Binder substitutions against a DUF1844 domain-containing protein

The binder covers a helical stretch of its target, a DUF1844 domain-containing protein from Acidobacteriota, along with the flanking loops and a histidine-rich segment near the N-terminus. This surface mixes hydrophobic side chains with polar and charged ones. The binder is a 70-residue minibinder that meets it with two helices.

Target sequence: MSEHDHHLPPATFEFLVLSLRVQAEIHLGLYPAPDGATADINVARHTIDLLAVLQAKTKGNLSIEEQRLLDNTLTELRFRFVQASQASRPPQPAEHKPEEQTEPPAQAEPPASNG

Starting binder sequence: SEEIAKQILILIAYLAFKEFMYLALKEFLEKEGSEEAKKQIKEIEKKFEKSKKAIEKAIEKLEKELEKAQ

The predicted pose of the binder on its target:
């Protein structure tokens, strides 16, 4: 009775995005991991950053549906990340937050060797 | 039935991610080749197998529910 071992996931961009989304959602504490993994908000943030890298690297190469899925996934995860981060914080006076800090800024690190 | 099928897909996606991470880390540790790396390989393999079994059990339960829901 080993027929379950031949379960192969689809090799699609949409499935790749789904697998990262589920990882992030579990670590945001949105639902329990079936394997008992402990939620870790730092892992969730890192996974969201990976999705942002995918968004940047695939720009102009996605179908309309793939682009929409990725954009919606990032928007929802970022919103839930902020909620999870603020739920355990005391209220604080609003200061000027750098609005650009939610994006990974290190895109300029690759060596620019054109020769 | 549609919701159950979506939940099954979510669990399959989660398992695929766990397996990818395990295989990547195992390959890295095999290249290291140290005695400590060998111990770590056994530890992550045990952890992955436990996760895989739990996720597969959850999938199997949902597959039974889907079959009943037609």

All structures and binding effects here are computed predictions, not measurements. Each mutant is made from, and compared with, the baseline: the best design so far.

1. Should I prioritize K18H, which changes a lysine on the binder's first helix that forms a salt bridge with target D35? Prediction: No, binding falls, and the baseline stays. The mutant has no reliable bound structure. Histidine is shorter and mostly uncharged, so it probably cannot replace lysine opposite the aspartate.

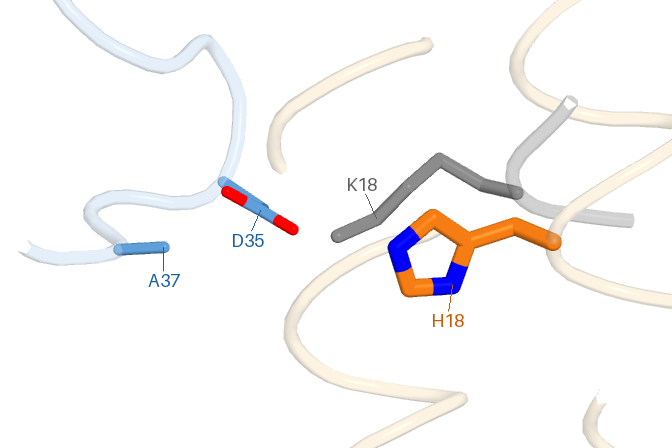
K18H near target D35 and A37, with the old side chain gray, the new one orange and target residues blue. Here and below, any dashes link polar atoms that lie close in one sampled model; some don't hold up in repeat predictions, and the text doesn't count them.

2. Would I10R, at a first-helix isoleucine resting against target V22, tighten or loosen the grip? Prediction: Tighten it, and this mutant becomes the baseline. Arginine keeps the V22 contact, reaches target Y31 and forms a salt bridge with target E25. These additions appear to outweigh the nearby positive charge of target R21.

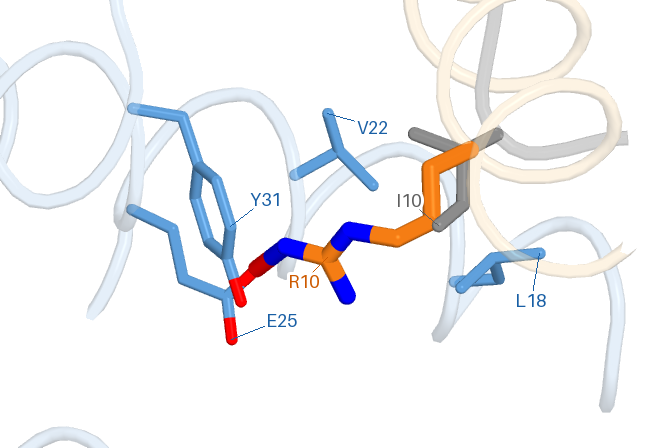
I10R with target L18, V22, E25 and Y31.

3. Does A58V, which enlarges a second-helix alanine that only grazes target P34, leave less affinity than the baseline has? Prediction: No, it retains about the same, and alanine stays. Valine sits more fully against P34, but the added contact brings no evident benefit.

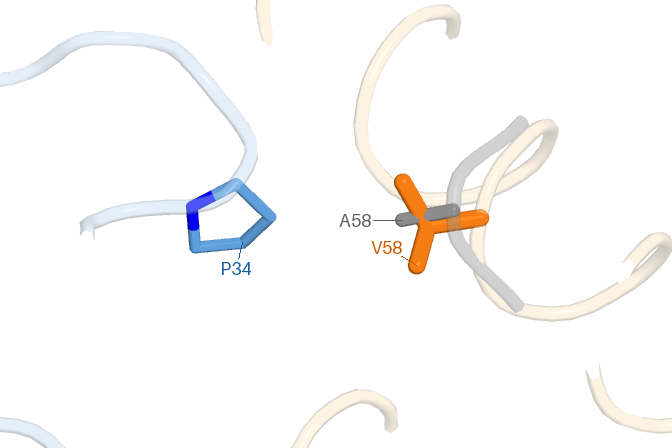
A58V with target P34.

4. What is the likely effect of R10I, L11D and F28R together? On the first helix, R10 engages target V22, E25 and Y31, L11 lies against target P34, and F28 has no lasting target contact. Prediction: A large loss in binding, so none is kept. The mutant cannot be placed with confidence. Undoing the arginine gain and putting a charge beside the proline may both contribute, but this mutant cannot apportion the loss.

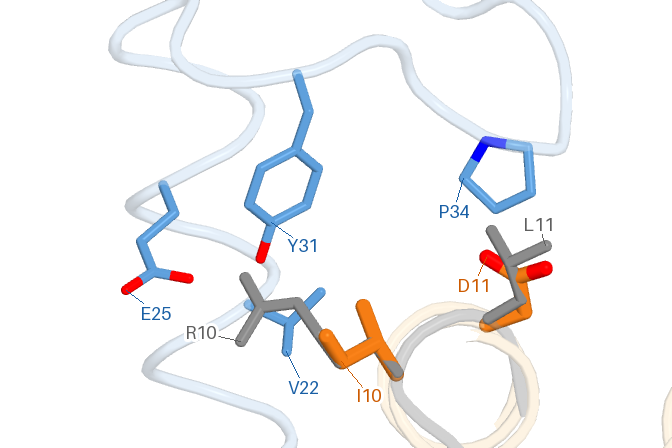
R10I and L11D with target V22, E25, Y31 and P34.

5. Does Y14Q compromise binding? This first-helix tyrosine touches target V22, I26, P34 and D35, and hydrogen bonds to D35. Prediction: Yes, binding is compromised, and tyrosine stays. No dependable complex emerges. Glutamine can make hydrogen bonds, but probably cannot stand in for a broad ring spanning the target's helix and loop.

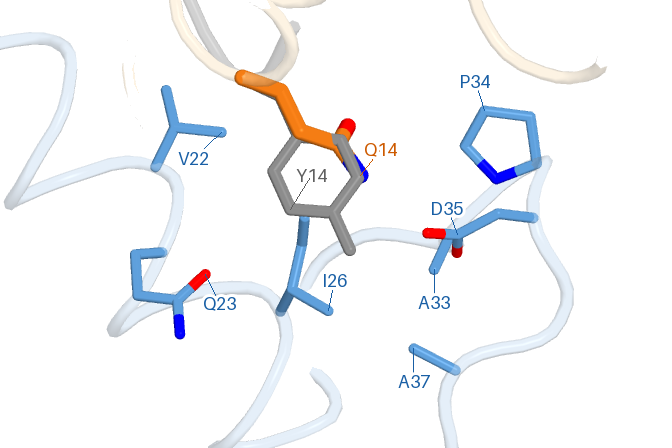
Y14Q with target V22, Q23, I26, A33, P34, D35 and A37.

6. Does combining L9T, F17V and L25S help or hurt? On the first helix, L9 contacts target L18, F17 contacts target L20 and Q23, and L25 has no regular partner on the target. Prediction: It helps binding, and all three enter the baseline. T9 skims target F15 and L18, V17 meets target S19 and Q23, and S25 stays out of the interface. Binder I59 now touches target H7, and binder R10 is no longer close to target R21. Smaller side chains may let the binder settle more favorably, though no single substitution can take the credit.

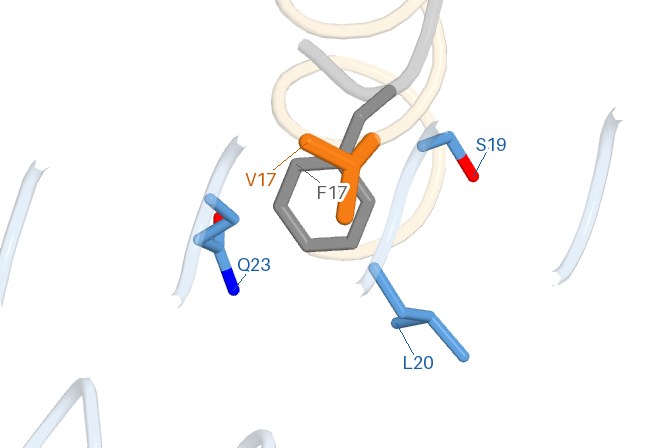
F17V with target S19, L20 and Q23.

7. Should I prioritize A13V, at a first-helix alanine lying against target F15, L18 and S19? Prediction: No, binding falls sharply, and alanine stays. The binder's placement becomes uncertain. Alanine's methyl group probably fills the available space, leaving no room for a branched side chain.

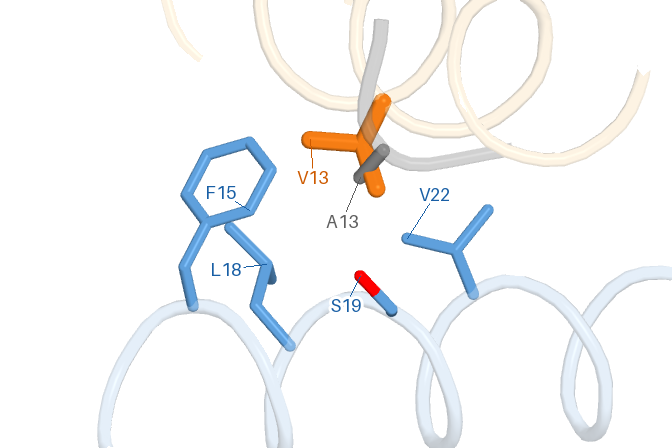
A13V with target F15, L18, S19 and V22.

8. Would S51M tighten or loosen the grip? This second-helix serine sits against target D35 and hydrogen bonds to it. Prediction: Loosen it greatly, so serine stays. There is no trustworthy bound arrangement to inspect. Methionine lacks the hydroxyl and is longer, so it likely both removes the hydrogen bond and crowds the loop.

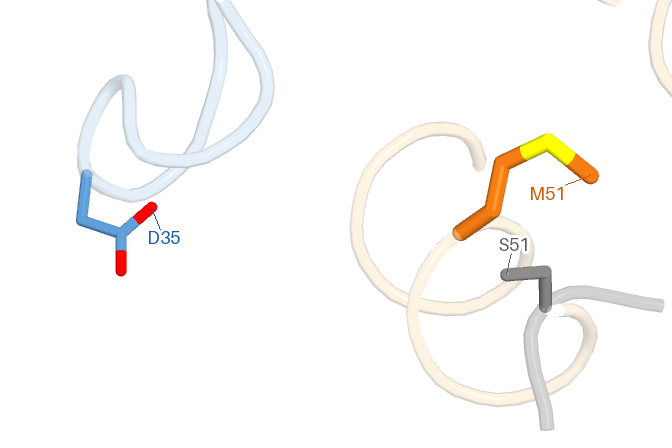
S51M with target D35.

9. Does the mutant with A13F, Y14V and S51Y retain less affinity than the baseline? Binder A13 touches target F15, L18 and S19; binder Y14 covers target V22, I26 and P34; and both Y14 and binder S51 hydrogen bond to target D35. Prediction: Yes, far less, and the baseline stands. Its position on the target is unresolved. Two small residues become rings while an existing ring disappears, and any of these changes could spoil the fit.

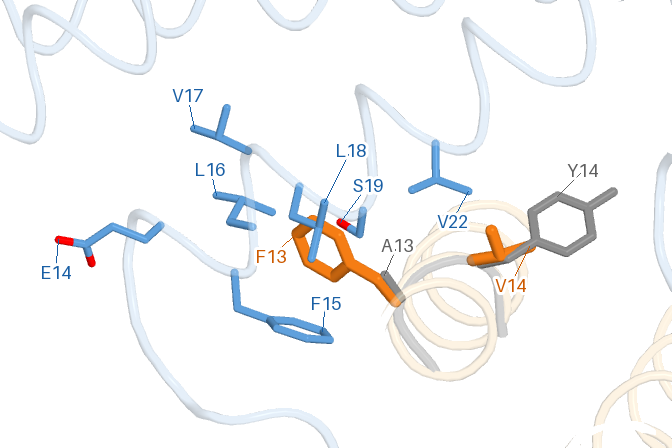
Y14V and A13F, overlaid on the baseline's pose, with target residues including F15, L18, S19 and V22.

10. What is the likely effect of R10V, where the arginine touches target V22 and Y31 and pairs with target E25? Prediction: Likely a loss in binding, so arginine stays. Valine keeps only the V22 contact. It presumably lacks both the reach for Y31 and the charge for E25.

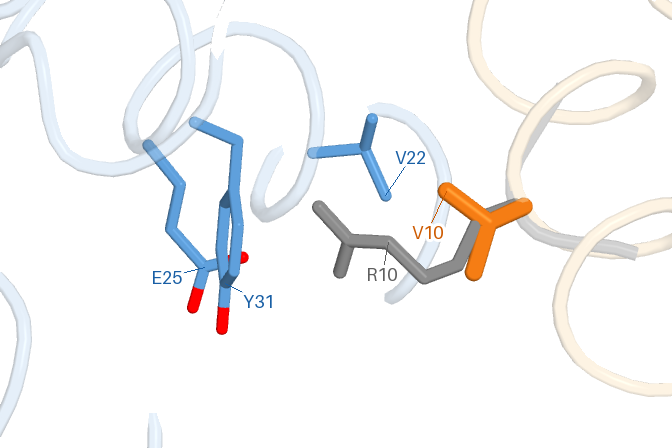
R10V with target V22, E25 and Y31.

11. Does S51K, replacing the serine that hydrogen bonds to target D35, compromise binding? Prediction: Yes, severely, and it is dropped. Lysine touches D35 without that hydrogen bond, and binder K18 loses its salt bridge to D35. An opposite charge is apparently not enough: the long side chain may disturb the partners already arranged around the aspartate.

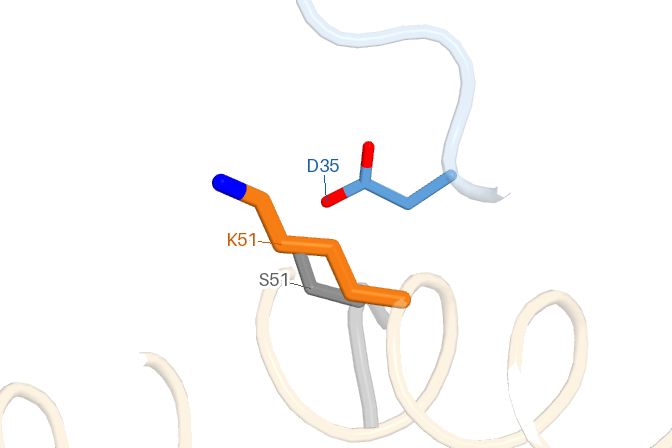
S51K with target D35.

12. Does A16F, at a first-helix alanine in contact with target P9 and F15, help or hurt? Prediction: It helps binding and joins the baseline. Phenylalanine keeps those contacts and extends to target S19. There seems to be room here for a ring, whose flat face suits proline and aromatic neighbors.

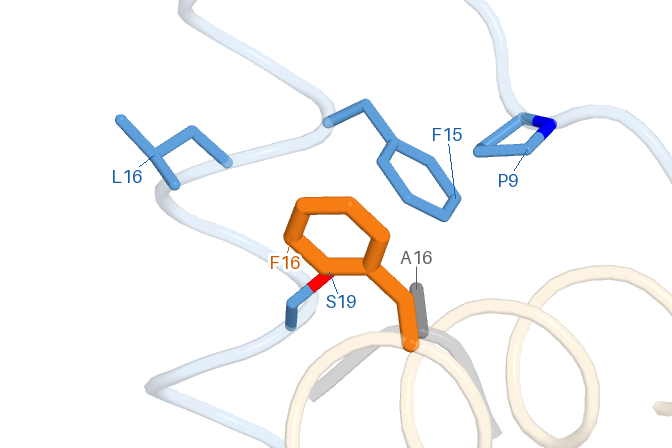
A16F with target P9, F15, L16 and S19.

13. Should I prioritize R10L, replacing the arginine that bridges to target E25 and lies along target V22 and Y31? Prediction: No, binding falls, and arginine remains. Leucine touches target L18 instead, while binder F16 loses target P9 and binder I55 loses target P34. The missing salt bridge probably matters, and the distant losses suggest that the binder shifts.

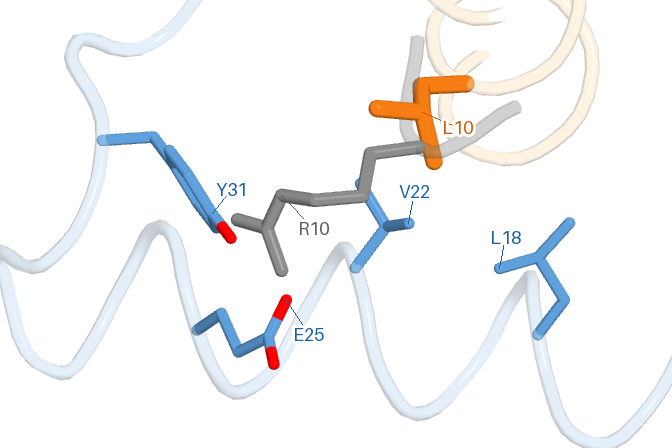
R10L with target L18, V22, E25 and Y31.

14. Would F16Y, V17T and K18R together tighten or loosen the grip? Binder F16 touches target P9, F15 and S19, V17 touches target S19 and Q23, and K18 pairs with target D35. Prediction: Loosen it greatly, so all are discarded. Y16 keeps P9 and F15 but loses S19. T17 touches Q23 and hydrogen bonds to the S19 backbone, and R18 preserves the salt bridge. These modest contact changes do not explain so large a loss, and no substitution can be singled out.

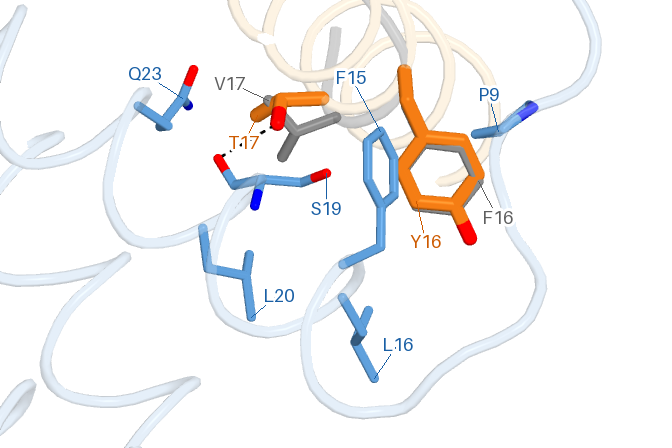
F16Y and V17T with target P9, F15, L16, S19, L20 and Q23.

15. Does the A13T mutant retain less affinity than the baseline? The alanine contacts target F15, L18 and S19, and now also has a backbone hydrogen bond with S19. Prediction: Yes, much less, and alanine is kept. No convincing binding mode appears. Threonine branches like valine, and its hydroxyl apparently does not make up for the added bulk.

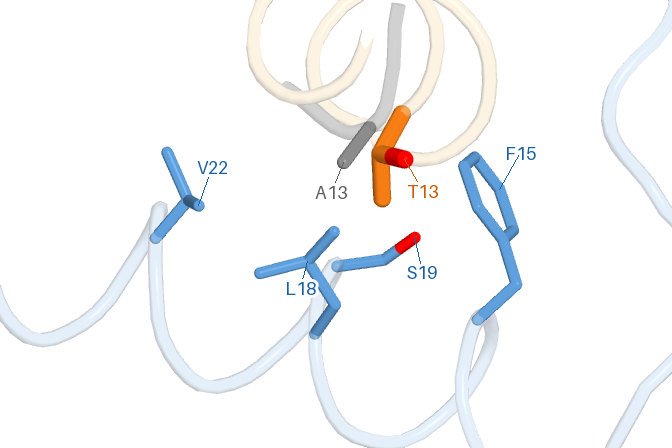
A13T, overlaid on the baseline's pose, with target F15, L18, S19 and V22.

16. What is the likely effect of A13L, at the same alanine beside target F15, L18 and S19? Prediction: Likely a large loss in binding, leaving the baseline unchanged. The bound geometry is again uncertain. Leucine branches farther from the backbone than valine or threonine, which points to size as their shared problem.

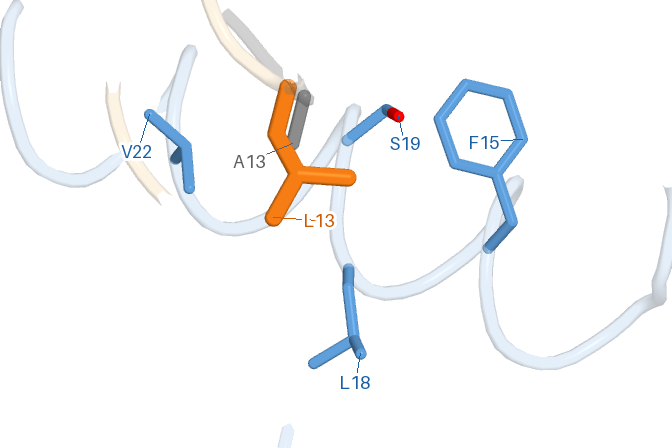
A13L with target F15, L18, S19 and V22.

17. Does M21N, at a first-helix methionine that only brushes target Q23 and L50, compromise binding? Prediction: It doesn't; it strengthens it, and this mutant becomes the baseline. Asparagine hydrogen bonds to Q23, although binder Y14 loses a contact with that residue. A short amide probably suits the glutamine better than a loosely placed hydrophobic chain does.

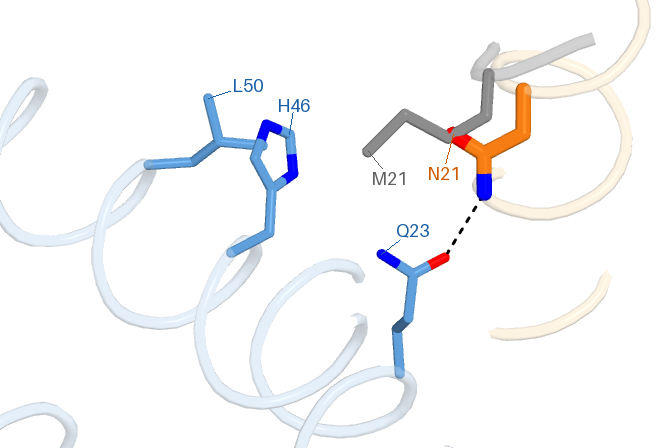
M21N with target Q23, H46 and L50.

18. Does L11D alone, replacing the leucine against target P34, help or hurt? Prediction: It hurts binding badly, and leucine stays. Aspartate still touches P34, while binder F16 loses its contact with target S19. Proline offers a carboxylate no hydrogen bond donor, so shielding the charge from water there is probably costly.

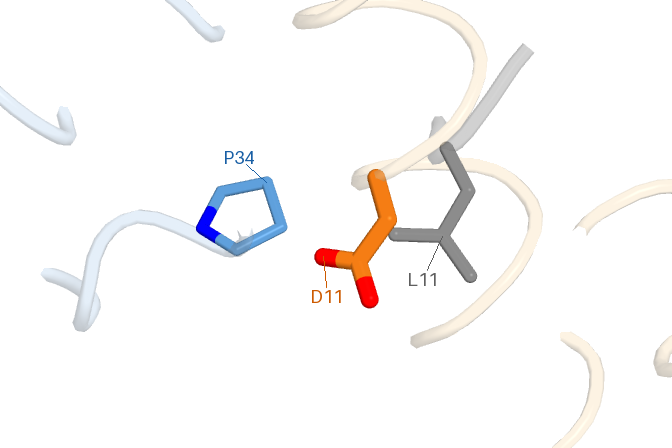
L11D with target P34.

The best design overall is mutant 17, which carries L9T, I10R, A16F, F17V, M21N and L25S. It is predicted to bind far better than the starting design, and its interface is modelled with confidence.

Final binder sequence: SEEIAKQITRLIAYLFVKEFNYLASKEFLEKEGSEEAKKQIKEIEKKFEKSKKAIEKAIEKLEKELEKAQ

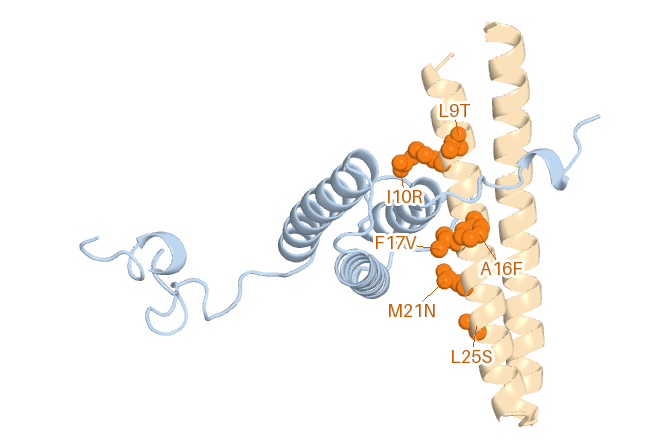
The whole final complex, with the target pale blue, the binder pale orange and side chains that differ from the start as orange spheres.

Along the target's helix, the predictions favor alanine at binder position 13, against target F15, L18 and S19, and phenylalanine at 16, against target P9, F15 and S19. They favor arginine at 10 to reach target E25 and Y31, and asparagine at 21 to hydrogen bond with target Q23. Binder T9, V17 and S25 are supported only as a group.

At the target's loop, they favor hydrophobic leucine at binder position 11 against target P34, and tyrosine at 14 to span helix and loop. Target D35 is best served by hydrogen bonds from that tyrosine and a small serine at 51, plus a salt bridge from lysine at 18.

The predictions argue against enlarging binder positions 13 or 51, an aliphatic residue at 10, aspartate at 11, glutamine at 14, histidine at 18, and the combination of F16Y, V17T and K18R.